Q: The target is a bacterial polymerase beta nucleotidyltransferase domain-containing protein: MATVPDPVNYSVQRFLAALRQRVQTAYLYGSQVRGTATEWSDIDVAVVSLDFSADLFEERLRLMRLAAQIDDRIEPHPFTPEDFNDTDPLVSEIRRTGVRIA

The starting binder is a nanobody, numbered sequentially along its chain: QVQLQESGGGLVQAGGSLRLSCAVSGSTVSDLAMGWYRQAPGKQREFVASISYGDLTVYRDSVKGRFTISRDNAKNTVYLQMNSLKPEDTAVYYCNALSVSDDDLLLITEYWGQGTQVTVSS

Folding the sequences together gives this model.
């Protein structure tokens, strides 16, 4: 969290605070943590919760509607704990390069 | 209408403790996502701590382990327990609330208190 710009951190914290799901863990990843972000860059946020249904596509759409109310650069990516495992190349990248924010 | 009233600020020696309170009126504290922010002179407002609808607590790295956010539904109040205070914690502390509609629109209304001054002397 200390490594991200204050405006980005402000938006991400408001997004996390607005979640109704019980969050097991969350990560900031992508350009925001690599130091390559511009003002047009997405804010990629992974959220891991047991409260997400198996229809993660629908869950992502719901999270995108919430994010749009806060900062439309936020690109949420929901996972269940079962789905958040190292066999998924995206999860492996998030765990390797991401910043844990919850 | 939702109103937030902070209290508990003051002057304290480094290493000391304070408990900030945010009394909520016009809504039930359990129906809000609550947080604490702070602003020191000449600096931007910064996140301190939050507690979500789902009881997720998140802290700024520099306060983690020293500060604790909690919710007391019976008193309709949110607290920030601040231990091991340092001079760099000196700021005006603001209570924040988000009301998110419980429907597919997910409309957000945001509320702020007026702030309470915390001064930590060395």
């Amino acid at each position: 969290m200390a490594t991200v710009p204050d405006p980005v951190n402000y938006s991400v914290q408001r997004f996390l605070a607005a979640l109704r799901q019980r969050v097991q863990t969350a990560y900031l990843y992508g350009s925001q943590v690599r130091g390559t972000a511009t003002e047009w860059s997405d804010i990629d946020v992974a959220v891991v919760s047991l409260d997400f249904s198996a229809d993660l596509f629908e869950e992502r759409l719901r999270l995108m509607r919430l994010a749009a109310q806060i900062d439309d650069r936020i690109e949420p990516h929901p996972f269940t704990p079962e789905d958040f495992n190292d066999t998924d190349p995206l999860v492996s990248e998030i765990r390797r390069t991401g910043v844990r924010i919850a | 209408q939702v109103q937030l009233q902070e209290s508990g600020g003051g002057l304290v020696q480094a290493g000391g403790s304070l408990r900030l309170s945010c009394a909520v009126s016009g809504s039930t504290v359990s129906d809000l996502a609550m947080g604490w922010y702070r602003q020191a002179p000449g600096k931007q407002r910064e996140f301190v701590a939050s507690i979500s609808y789902g009881d997720l607590t998140v802290y700024r790295d520099s306060v983690k382990g020293r500060f604790t956010i909690s919710r007391d539904n019976a008193k309709n109040t949110v607290y920030l327990q601040m231990n091991s205070l340092k001079p760099e914690d000196t700021a005006v502390y603001y209570c924040n609330a988000l009301s998110v509609s419980d429907d597919d629109l997910l409309l957000i209304t945001e509320y702020w208190g007026q702030g309470t001054q915390v001064t930590v002397s060395s």

Where do they meet?

A: Mostly along two helical stretches of the target, around Tyr10 to Ala18 and Arg62 to Ile70, plus the loop carrying Arg20. The site mixes arginines with small hydrophobic patches. The nanobody's framework and CDR2 cover the first stretch, while CDR3 reaches both. All structures here are modeled, so every effect on binding is a prediction.

Q: What do Tyr53Ile, Leu98Lys and Glu110Asp do to the nanobody?

A: Computed binding holds steady. In CDR2, Ile53 keeps target Arg20 but leaves Ala18. In CDR3, Lys98 puts positive charge beside target Arg14, and Asp110 loses the salt bridge to it. New backbone hydrogen bonds to target Gln69 may compensate.

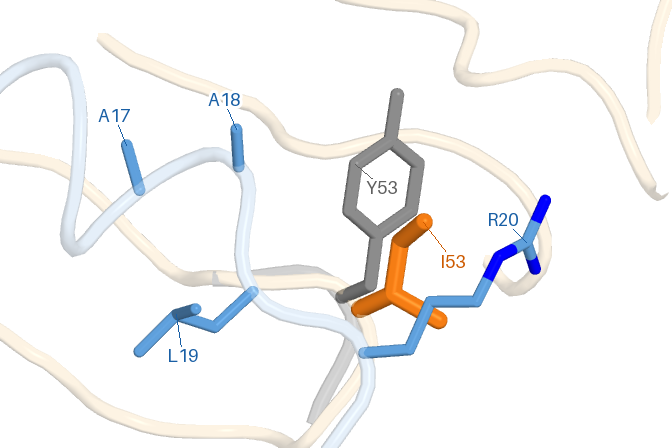
Tyr53Ile near target Ala18 and Arg20, with the old side chain gray, the new one orange and the target blue. Each close-up shows one of several predicted models, with close polar atoms joined by dashes; the description keeps to bonds found in a majority of the models.

Q: And Ala33Asp, Leu56Tyr and Asp102Phe?

A: This mutant ranks far worse, with no reliable placement on the target. CDR1's Ala33 originally rests on target Ala17, and Leu56 on Val23 and Ala102, while Asp102 only grazes Arg20. Charge or bulk may disrupt those hydrophobic contacts.

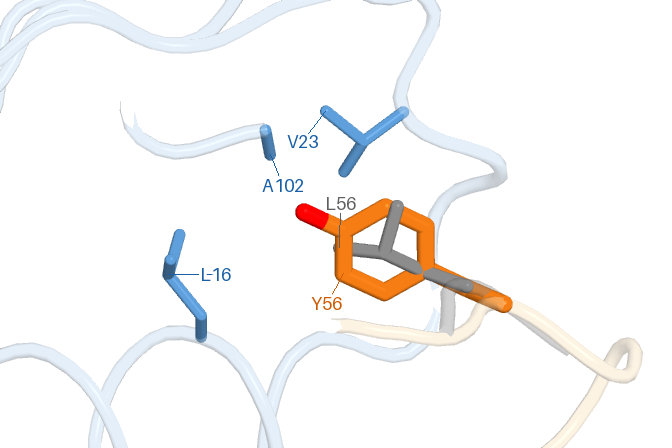
Leu56Tyr overlaid on the earlier pose, near target Leu16, Val23 and Ala102.

Q: What about Val58Asn in CDR2?

A: It is expected to enhance affinity greatly, and becomes the current lead. Valine merely brushes target Gln13, whereas asparagine's amide hydrogen-bonds to it. Framework Arg60 also gains a salt bridge to target Asp6, although Glu46 nears that same acid. A polar partner for Gln13 seems to settle this edge.

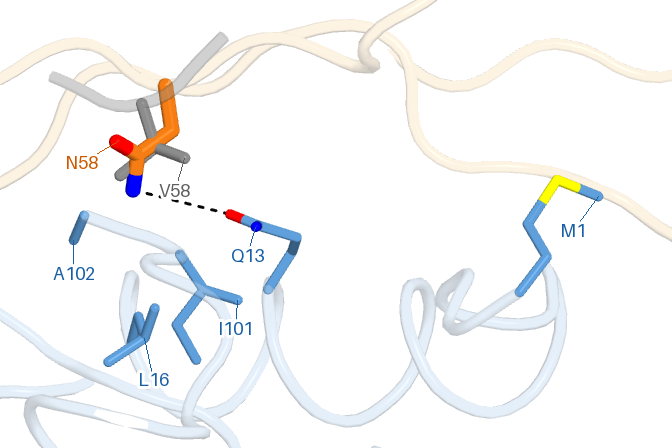
Val58Asn near target Gln13, Leu16 and Ile101.

Q: With Asn58 in place, how does Leu98Phe fare?

A: The predicted effect is neutral. Leucine lies against target Ala18, and the ring reaches Arg14 too, but neighboring Val100 and Asp102 lose packing, perhaps canceling the gain.

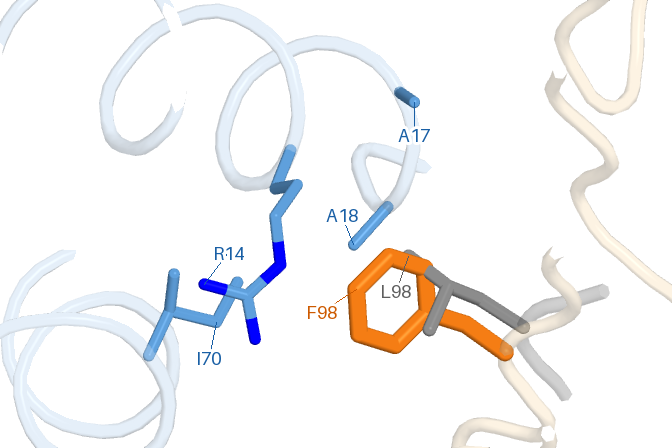
Leu98Phe near target Arg14 and Ala18.

Q: Suppose Ala33Leu comes with Asp104Gly and Leu105Gly?

A: Computed binding goes down sharply, and no dependable pose emerges. Leucine may crowd target Ala17. Glycine removes the carboxylate that pairs Asp104 with target Arg62, and consecutive glycines could loosen CDR3. Their shares cannot be separated.

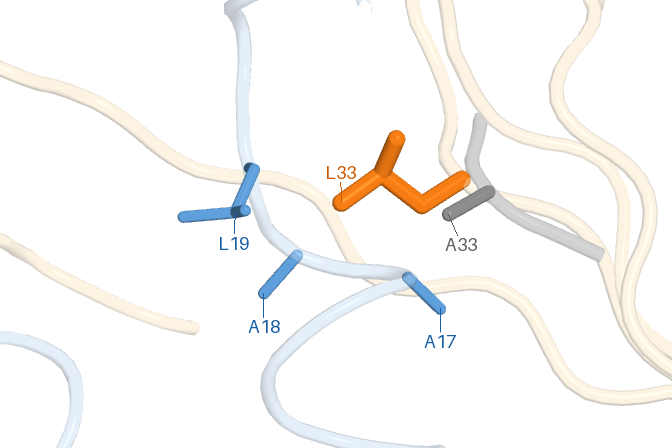
Ala33Leu near target Ala17 and Ala18.

Q: Does Asp103His in CDR3 matter?

A: It ranks worse. Aspartate only skims target Arg62, and histidine makes no lasting contact, so the contacts leave the drop largely unexplained.

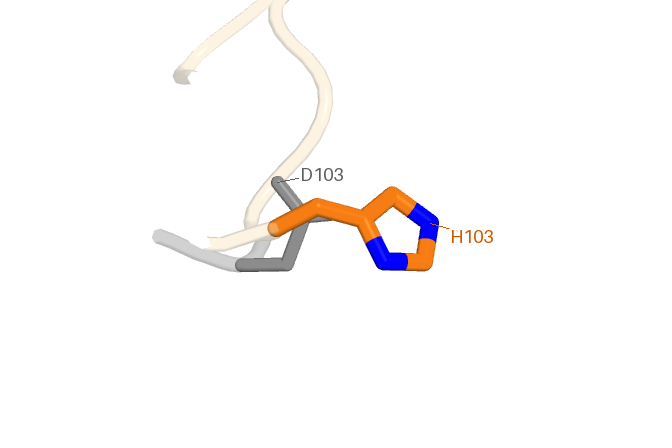
Asp103His, with no target residue near enough to show.

Q: How about Leu98Glu, Asp104Trp and Leu107Pro?

A: They are predicted to destabilize the complex severely. Glu98 gains a salt bridge to target Arg14, but Trp104 trades its Arg62 salt bridge and Arg65 hydrogen bond for packing on Arg65. Proline may constrain the loop. The pose shifts, and nanobody Arg60 parts from target Asp6.

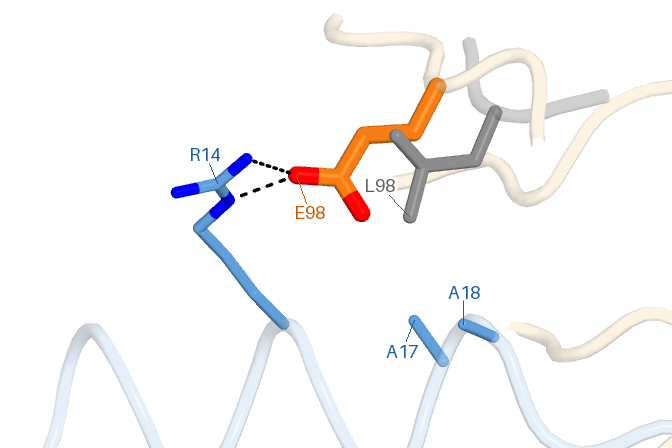
Leu98Glu near target Arg14 and Ala18.

Q: What happens with Ala33Phe, Ser50Tyr and Asn58Tyr?

A: The predicted effect is strongly negative, leaving no trustworthy pose. Three rings replace small side chains facing target Gln13 and Ala17, and Asn58's amide is gone. Overcrowding is plausible.

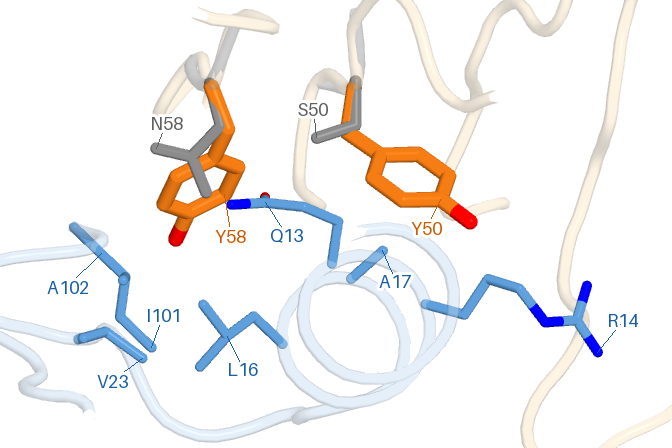
Asn58Tyr and Ser50Tyr overlaid on the earlier pose, near target Gln13 and Ala17.

Q: And Gly54Lys in CDR2?

A: The ranking hardly moves. Glycine has no stable contact, while lysine lies along target Arg20 and Arg22. Like charges may offset the added packing.

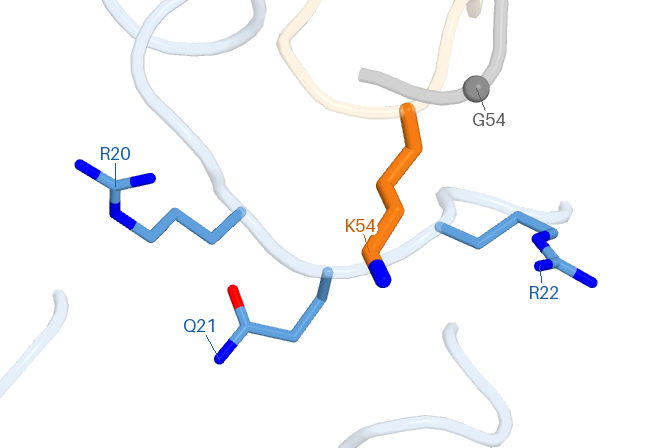
Gly54Lys near target Arg20 and Arg22.

Q: What does Asp103Asn do?

A: Predicted affinity stays level, though asparagine loses the faint contact with target Arg62. Charge therefore seems dispensable here, and histidine's penalty may reflect its shape.

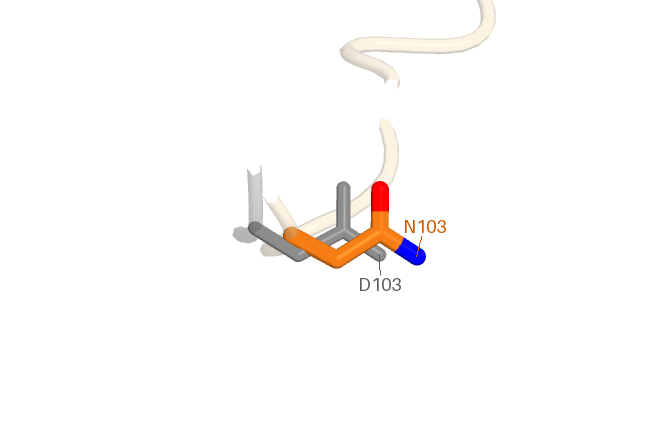
Asp103Asn, with no target residue within drawing range.

Q: Next door, what about Asp104Glu?

A: It ranks about the same. The longer acid loses the salt bridge to target Arg62 but keeps its backbone hydrogen bond to Arg65. With packing gained elsewhere, that bridge appears expendable.

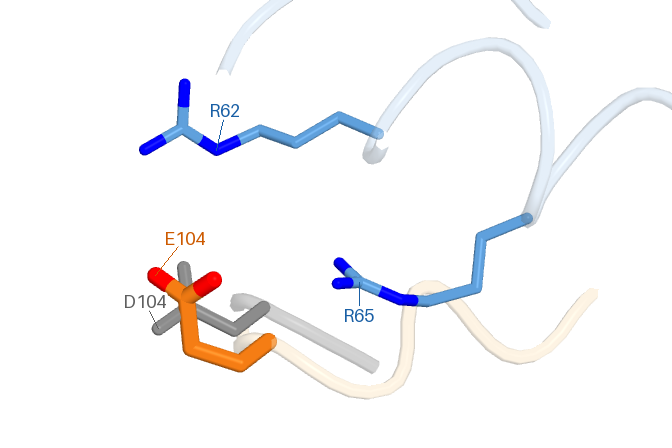
Asp104Glu near target Arg62 and Arg65.

Q: How do Tyr53Trp, Asn58Val and Ile108Leu compare?

A: Computed binding goes down steeply. Trp53 spreads from target Arg20 onto Ala18 and Leu19, while Leu108 keeps Gln69 and Ile70 but leaves Leu66. Val58 gives up the hydrogen bond to target Gln13, and the Arg60 bridge disappears. That reversal is the likeliest cause, given Val58Asn's effect alone.

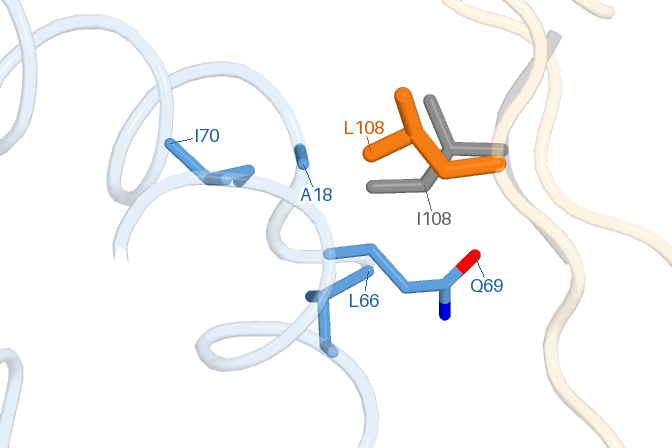
Ile108Leu near target Leu66, Gln69 and Ile70.

Q: And Ser101Trp in CDR3?

A: It is expected to reduce affinity. Like serine, tryptophan scarcely reaches target Arg20, and neighboring Asp102 loses its packing there. The bulky ring may disturb the loop without finding a partner.

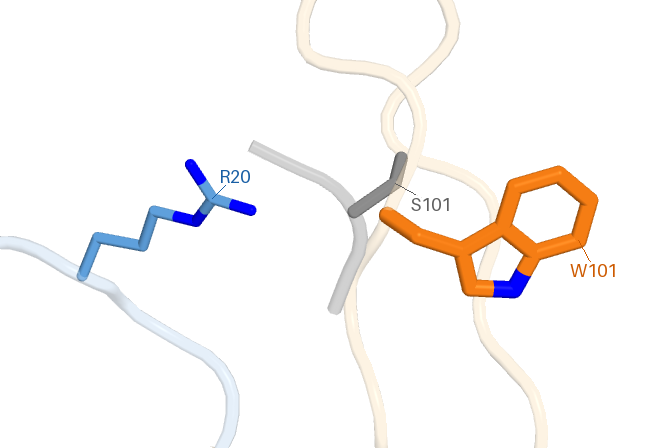
Ser101Trp near target Arg20.

Q: What if Gly54Lys, Ile108Leu and Glu110Asp are combined?

A: The predicted effect is positive, making this the current lead. Lys54 adds packing against target Arg20 and Arg22, Leu108 holds Gln69 and Ile70, and the shorter Asp110 retains the salt bridge to Arg14, which nanobody Leu98 now touches too. Lys54 was neutral alone, and no single substitution can take the credit.

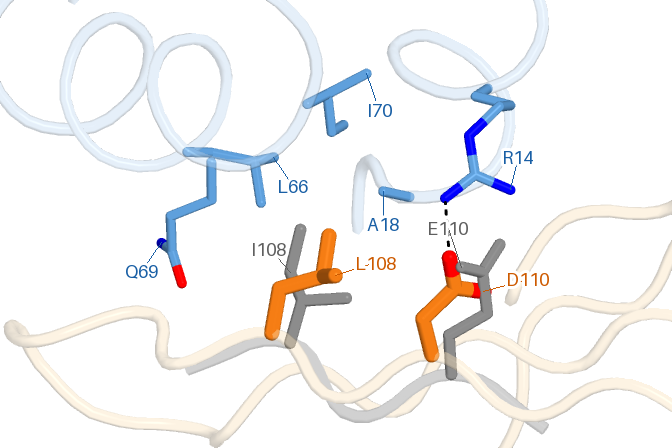
Ile108Leu and Glu110Asp near target Arg14, Gln69 and Ile70.

Q: From there, what do Thr28Ser, Lys54His and Asp55Gly bring?

A: Computed binding is essentially unchanged. Positions 28 and 55 stay off the target. His54 still meets target Arg22 and swaps packing on Arg20 for a hydrogen bond to its backbone, apparently an even trade.

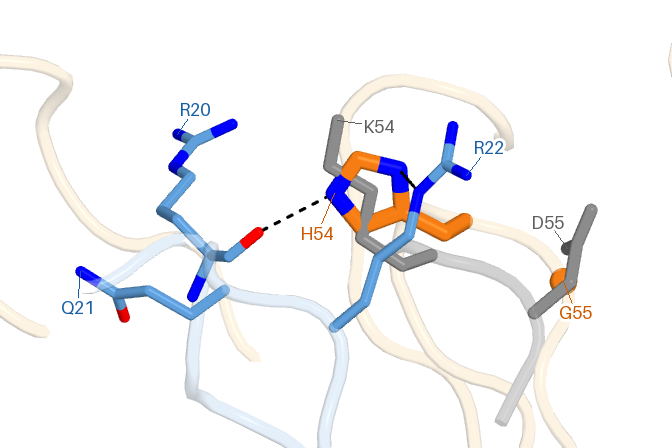
Lys54His and Asp55Gly near target Arg20 and Arg22.

Q: And Ser99Asp?

A: The ranking stays put. Neither side chain at this CDR3 position engages the target, so the added charge has no evident partner.

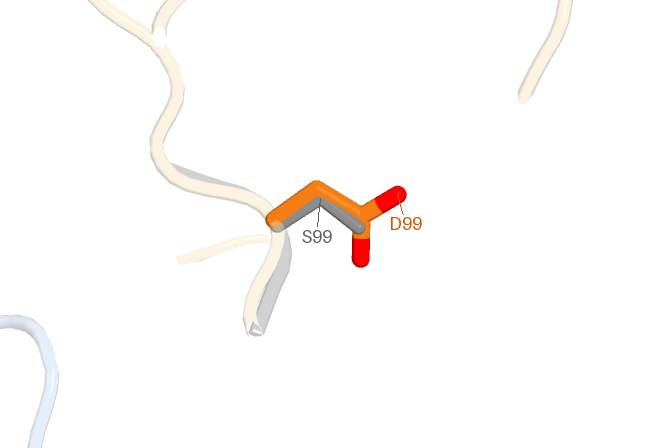
Ser99Asp, with no target residue close enough to appear.

Q: What about Ser52Trp, Leu98Tyr and Leu105Ile?

A: This mutant ranks much worse. Trp52 extends beyond target Ala17 to Leu16 and Val23, Tyr98 hydrogen-bonds to Arg14's backbone, and Ile105 remains peripheral. However, nanobody Tyr53 and Lys54 lose packing, and Asp104 loses its hydrogen bond to target Arg65. The larger rings may displace their neighbors.

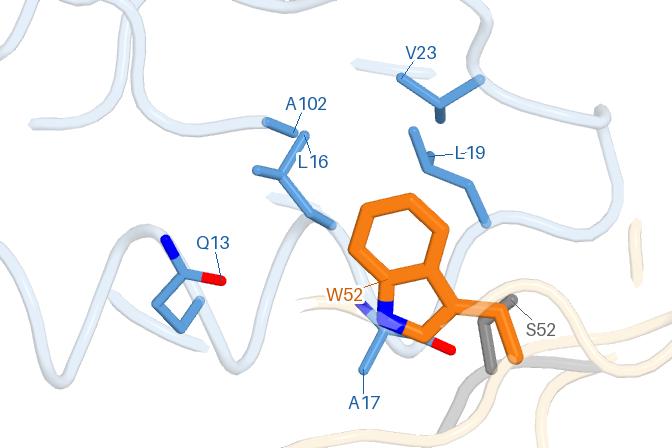
Ser52Trp near target Leu16, Ala17 and Val23.

Q: How do Leu98Phe, Ser101Gly and Asp104Asn fare?

A: They are predicted to destabilize the complex. Phe98 keeps target Arg14 and Ala18, and Gly101's backbone bonds to Gln69, but Asn104 releases both Arg62 and Arg65. The Arg60 bridge to target Asp6 also goes. Phe98 was neutral in an earlier lead, so suspicion falls on the other two.

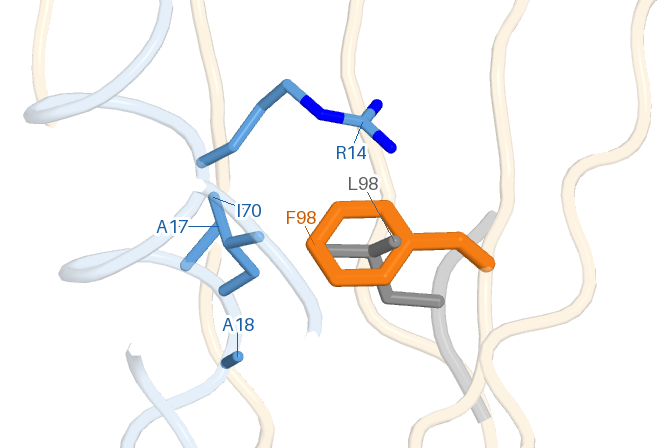
Leu98Phe near target Arg14, Ala17 and Ala18.

Q: And Asp110Trp?

A: It is expected to reduce affinity sharply. Packing replaces the salt bridge to target Arg14, and nanobody Leu98, Val100 and Asp102 each lose contact with a partner. The first mutant lost this bridge without a net penalty, so bulk probably matters along with charge.

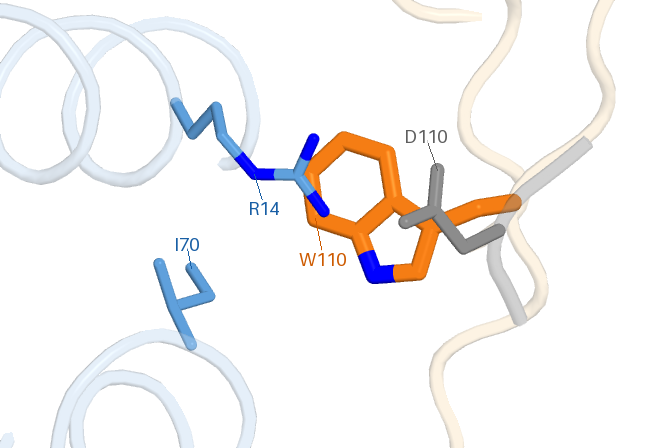
Asp110Trp near target Arg14 and Ile70.

Q: Which design comes out best overall?

A: The one carrying Gly54Lys, Val58Asn, Ile108Leu and Glu110Asp, which ranks far better than the start and has a confidently modeled interface: QVQLQESGGGLVQAGGSLRLSCAVSGSTVSDLAMGWYRQAPGKQREFVASISYKDLTNYRDSVKGRFTISRDNAKNTVYLQMNSLKPEDTAVYYCNALSVSDDDLLLLTDYWGQGTQVTVSS

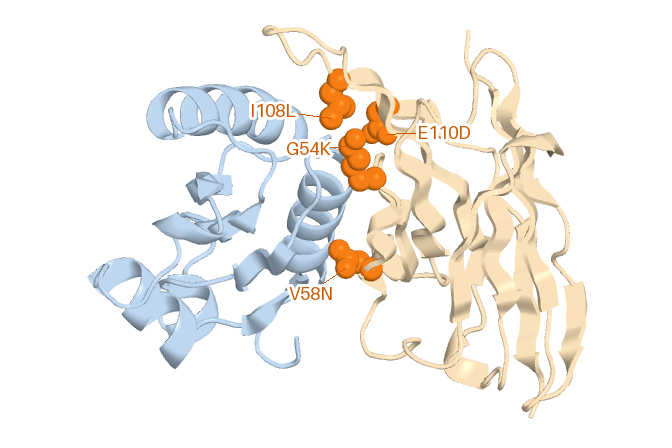
The final complex, with the target pale blue, the nanobody pale orange and the substituted side chains as orange spheres.

Q: What does this target want from a binder?

A: The predictions favor asparagine at nanobody position 58, hydrogen-bonding to target Gln13, with Arg60 pairing with target Asp6. They favor a compact acid at 110 facing target Arg14, and an acid at 104, where the backbone bonds to target Arg65.

Around these, nanobody Tyr37 and Phe47 cover target Tyr10 and Gln13, Leu56 meets Val23, Leu98 meets Arg14 and Ala18, and an aliphatic residue at 108 meets Ile70. Lysine or histidine at 54 fits along the target's Arg20 loop.

Small residues at 33 and 52 look safest against target Ala17, though larger ones appear only in combinations. The predictions disfavor tryptophan at 101 or 110, histidine at 103, and giving up Asn58. Extra packing alone is no guarantee of better computed binding, especially when existing polar contacts are lost.